Biochemist: The target is a transglycosylase SLT domain-containing protein from Candidatus Sungbacteria.

Target sequence: MDVKEFAERTAREAGLRPDLIQNLIRCESEWKLDAKGDNGASYGILQFKAPTFALFSKKYGLEDLEIENPYHQIELASLMIRDGYIIHWKNCGKKLGLIK

Starting minibinder: MTKAQKKLAKFFDFVDDNYEKFTEKQEDILIPRFDRAAQVVKEAGDKDDSEEQIEEILEDVVEAFSEDSDEELYDDLEKEVRKIIKQ

Structural biologist: All structures and binding changes here are computed predictions, unconfirmed by measurement.

Biochemist: What do F12→Y and Y19→F do in the binder's first helix?

Structural biologist: Predicted affinity is higher, so this becomes the template. Position 12 still lies against target Y85, I87 and H88, and position 19 against target P51, A54 and L55. Losing a hydroxyl may suit that second, nonpolar patch, but the unchanged contacts don't explain the gain.

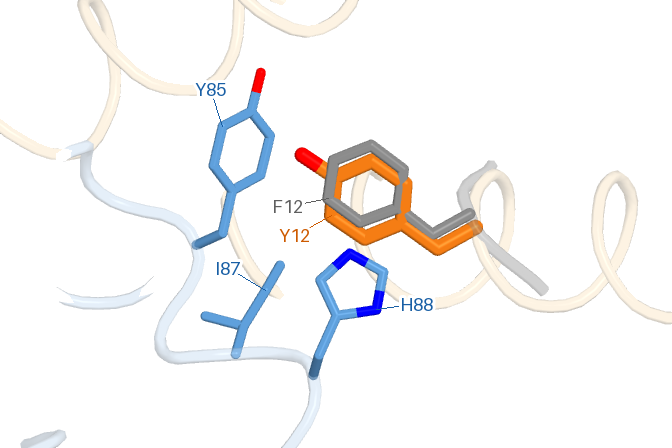
F12→Y beside target Y85, I87 and H88, with the old side chain gray, the new one orange and target residues blue. Each close-up shows one of several predicted models, with close polar atoms joined by dashes; a bond that most other predictions lack is treated as absent in the text.

Biochemist: Next, F34→M in the second helix and D46→E in a loop?

Structural biologist: They score below the template. Methionine keeps the contacts with target L55, F56 and Y85, and glutamate still meets target K100. A flexible chain may fit that hydrophobic patch less well than a ring.

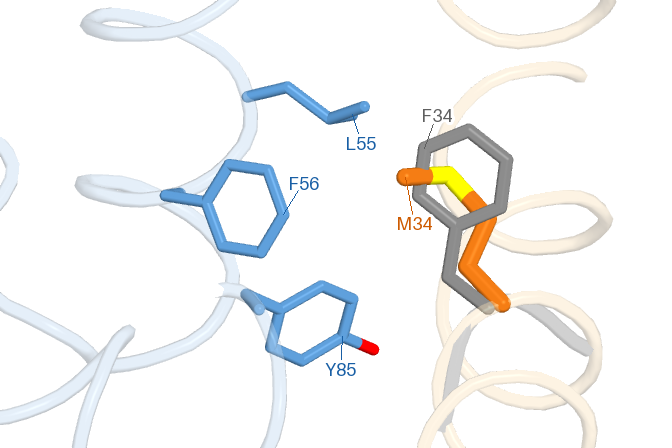
F34→M with target L55, F56 and Y85.

Biochemist: And E27→I with R33→Y, both in the second helix?

Structural biologist: The pair is predicted to stabilize the complex and is carried forward. Isoleucine gives up a salt bridge to target K58 but still touches it and target L55, perhaps a better match for the leucine. Neither residue at 33 contacts the target steadily.

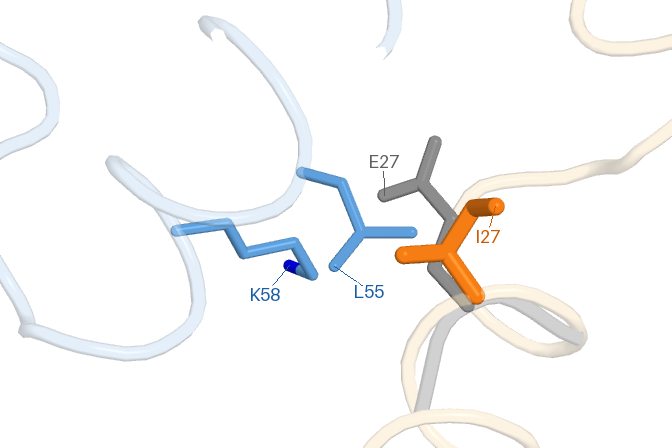
E27→I with target L55 and K58.

Biochemist: What about Q5→L in the first helix and D35→E in the second?

Structural biologist: Predicted affinity is lower. Leucine only grazes target I87, where glutamine rested. The longer acid at 35 keeps the salt bridge to target K59 and the backbone hydrogen bond to target Y85, but loses its other bond to that tyrosine.

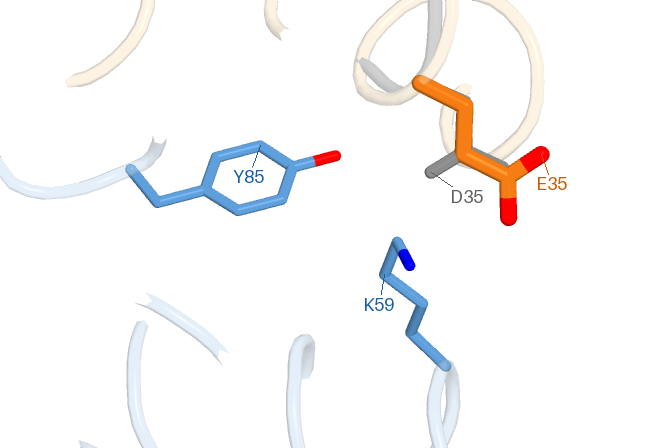
D35→E with target K59 and Y85.

Biochemist: How do L8→F in the first helix and E24→Q in the second fare?

Structural biologist: They score far below the template. Phenylalanine reaches target Y85 as well as I87, while position 24 stays marginal to target K58. Binder D16 loses its hold on target P51 and the T52 backbone, so the ring may displace the helix.

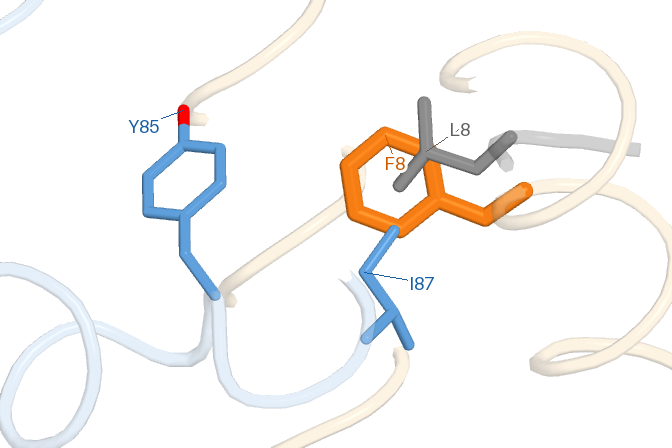
L8→F with target Y85 and I87.

Biochemist: Suppose the second helix takes F34→L and A38→L.

Structural biologist: That is predicted to destabilize the complex greatly, leaving no reliable binding arrangement. In the template, A38 sits against target G84 and Y85, where leucine may not fit. The ring beside target L55 and F56 is also gone.

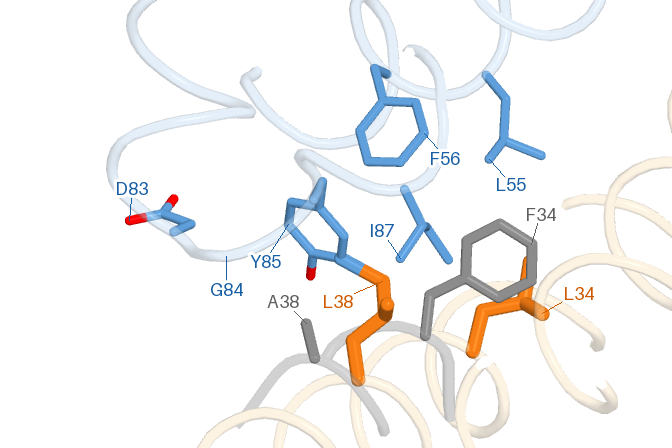
A38→L and F34→L with target L55, F56, D83, G84, Y85 and I87.

Biochemist: What happens with D28→G in the second helix and D46→Q in the loop?

Structural biologist: Predicted affinity is lower. Glycine forfeits the salt bridge to target K58, and glutamine no longer stays against target K100. Both replacements remove an acid near a lysine, plausibly weakening the electrostatic attraction.

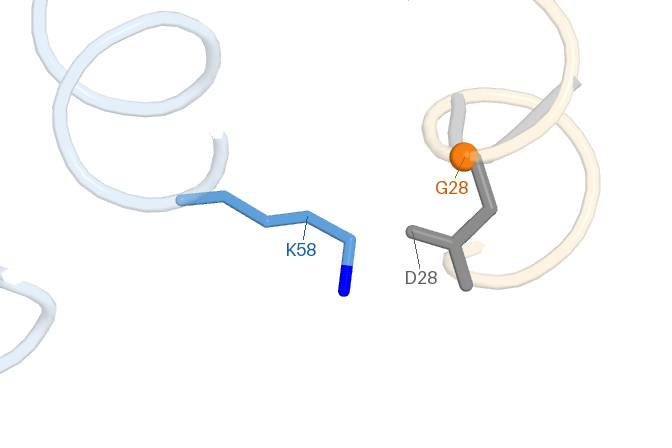
D28→G with target K58.

Biochemist: And Y12→K with A38→S?

Structural biologist: This scores far below the template, and its placement is uncertain. Lysine puts a charge where a ring covered target Y85, I87 and H88, while serine adds a polar group near target G84. Either could be costly.

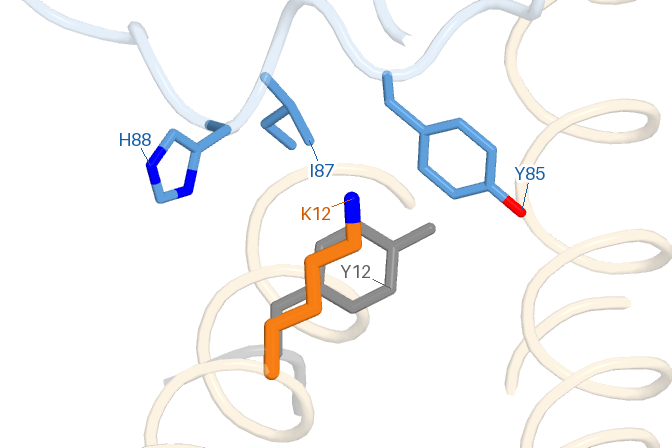
Y12→K with target Y85, I87 and H88.

Biochemist: What of Y12→T with D16→Q, both in the first helix?

Structural biologist: Predicted affinity is much lower, with no dependable model of the complex. Threonine offers far less surface than tyrosine. The template's D16 hydrogen-bonds to both the backbone and side chain of target T52, a geometry that longer, neutral glutamine may miss.

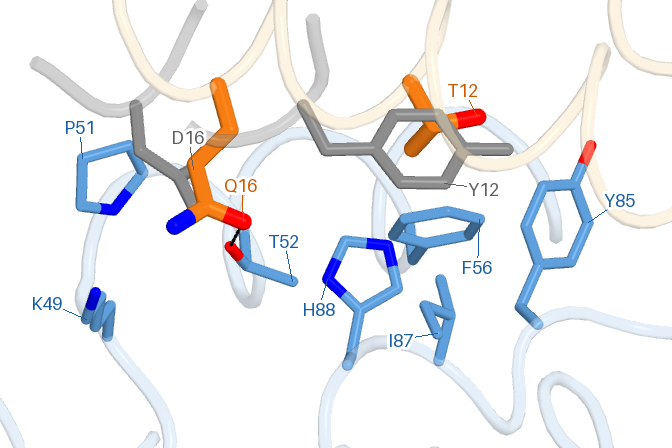
D16→Q and Y12→T with target K49, P51, T52, F56, Y85, I87 and H88.

Biochemist: How about M1→L at the binder's N-terminus, with A38→F?

Structural biologist: They are predicted to destabilize the complex severely, and no trustworthy arrangement emerges. The template's M1 touches target K90, K94 and I99 and pairs backbones with target K100. Leucine is a modest change, so I suspect crowding at 38, though neither is isolated.

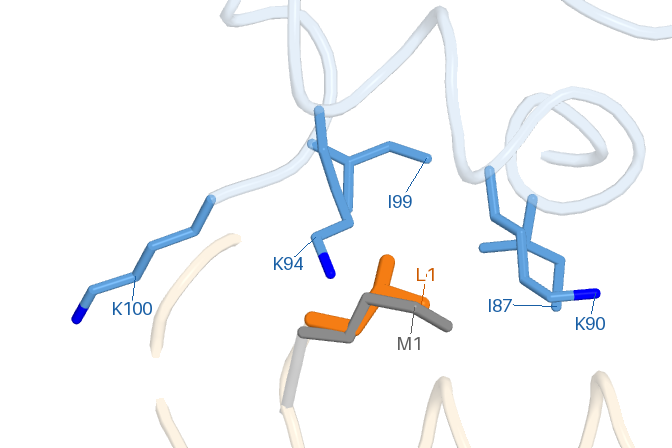
M1→L, laid onto the earlier design's pose, with target I87, K90, K94, I99 and K100.

Biochemist: Then Y12→S with F34→Y?

Structural biologist: The variant scores far below the template. Serine loses target Y85 and only brushes I87 and H88. Y34 retains phenylalanine's contacts and adds target K59, which points to the missing ring at 12 as the likelier cause.

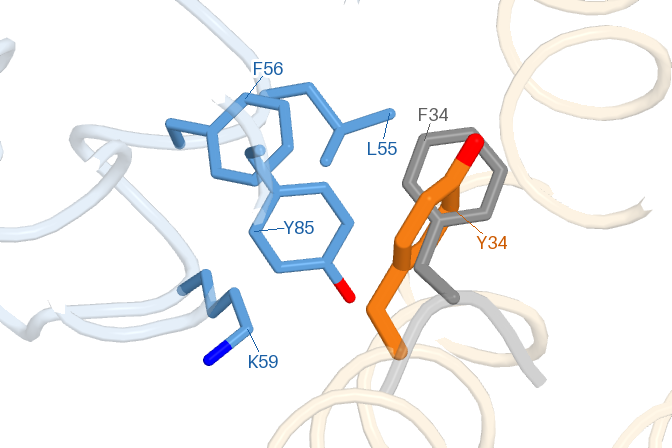
F34→Y with target L55, F56, K59 and Y85.

Biochemist: What follows from L8→K and A38→P?

Structural biologist: Predicted affinity is far lower, and the binder's position is unresolved. Lysine replaces a hydrophobic neighbor of target I87 with a charge, and proline may distort the second helix beside target G84.

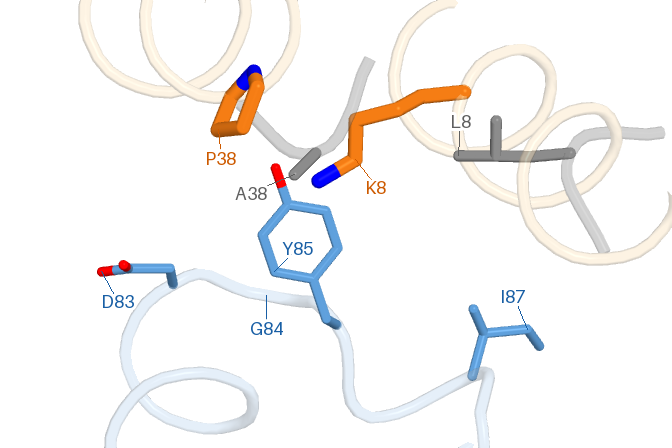
A38→P and L8→K with target D83, G84, Y85 and I87.

Biochemist: And M1→V with Y12→E?

Structural biologist: A large destabilization is predicted, without a credible bound structure. Valine has less reach toward target I99 than methionine, and glutamate brings charge to the ring's site against target Y85 and I87.

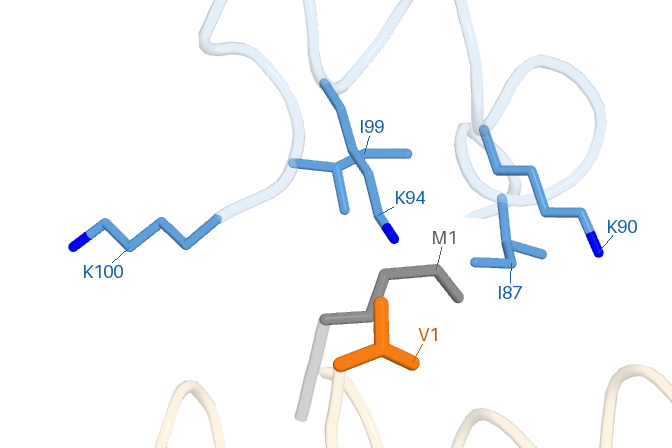
M1→V with target I87, K90, K94, I99 and K100.

Biochemist: What about F34→Y with A38→G?

Structural biologist: This scores above the template and takes its place. Y34 keeps target L55 and F56 and the backbone hydrogen bond to target Y85, though it no longer presses against that residue. Glycine makes little contact, but binder V41 now meets target G84, and binder K42 meets target D83. Removing the methyl may let the helix settle closer, even though binder D35 loses its hydrogen bonds to target Y85.

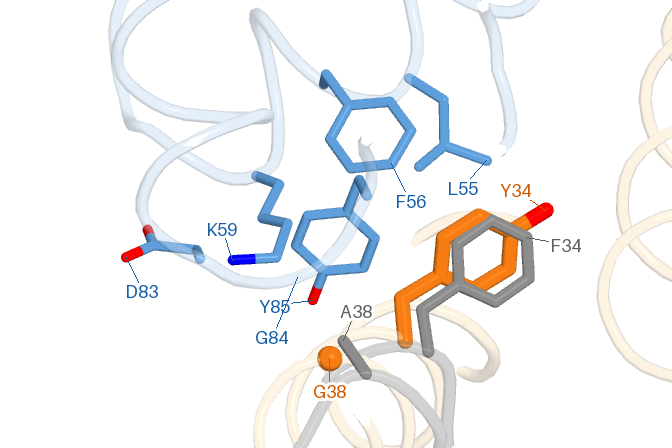
F34→Y and A38→G with target L55, F56, K59, D83, G84 and Y85.

Biochemist: How do A9→Y and D16→H fare in the first helix?

Structural biologist: Predicted affinity is much lower, and the docking is unreliable. Tyrosine adds bulk where alanine skimmed target I87 and K90, and histidine may not reproduce aspartate's hydrogen bonds to target T52.

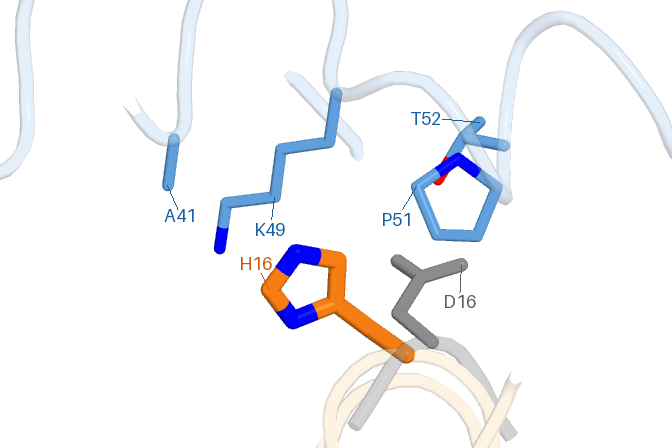
D16→H with target A41, K49, P51 and T52.

Biochemist: And D16→F with D46→E?

Structural biologist: They are predicted to destabilize the complex substantially. Phenylalanine contacts target A41, K49 and P51 but loses both hydrogen bonds to target T52, and binder D13 loses its salt bridge to target K90. E46 still touches target K100, so position 16 seems the likelier cause.

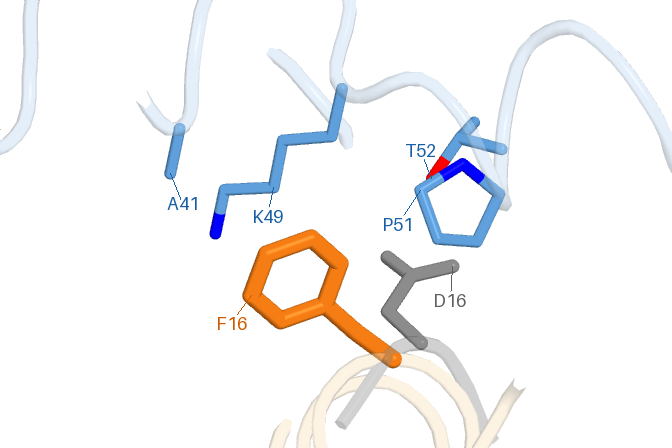
D16→F with target A41, K49, P51 and T52.

Biochemist: What do Y12→F and Y34→F do?

Structural biologist: They score far below the template. Position 12 keeps its neighbors, but 34 loses target F56, binder F19 and I27 lose target L55, and binder V41 loses target G84. One or both hydroxyls seem to help seat the binder, though no specific hydrogen bond explains how.

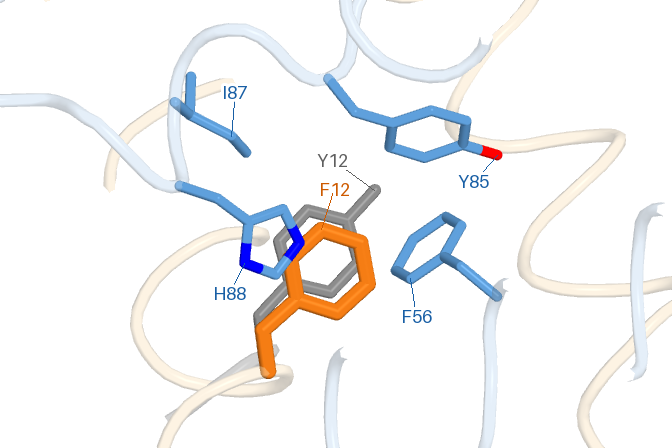
Y12→F with target F56, Y85, I87 and H88.

Biochemist: Which design is best overall?

Structural biologist: The one from round 14, carrying F12→Y, Y19→F, E27→I, R33→Y, F34→Y and A38→G. Its interface is confidently modelled, and its predicted affinity is far higher than the starting design's.

Final sequence: MTKAQKKLAKFYDFVDDNFEKFTEKQIDILIPYYDRAGQVVKEAGDKDDSEEQIEEILEDVVEAFSEDSDEELYDDLEKEVRKIIKQ

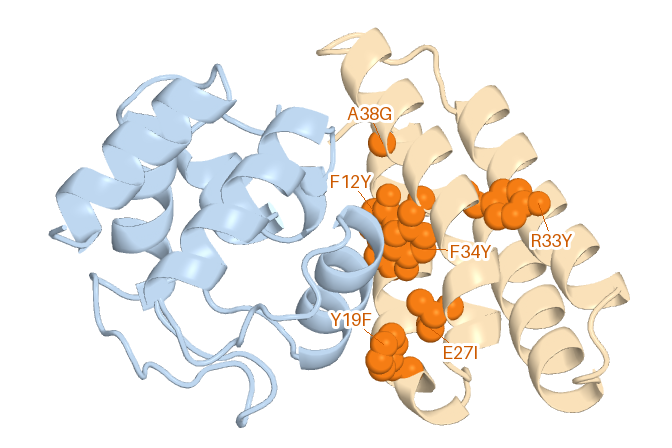
The final complex, with the target pale blue, the binder pale orange and side chains that differ from the start as orange spheres.

Biochemist: So what does this target want from a binder?

Structural biologist: Replacements came in pairs, so individual preferences are inferred. The predictions favor tyrosine at binder position 12, against target Y85, I87 and H88, and at 34, against target L55 and F56. They favor nonpolar F19 and I27 around target L55, and glycine at 38 near target G84, at least alongside Y34. They also favor keeping binder D16 for hydrogen bonds to target T52, and binder D28 and D35 for salt bridges to target K58 and K59. They disfavor nonaromatic residues at 12 or 34, anything larger than alanine at 38, and giving up the aspartate at 16.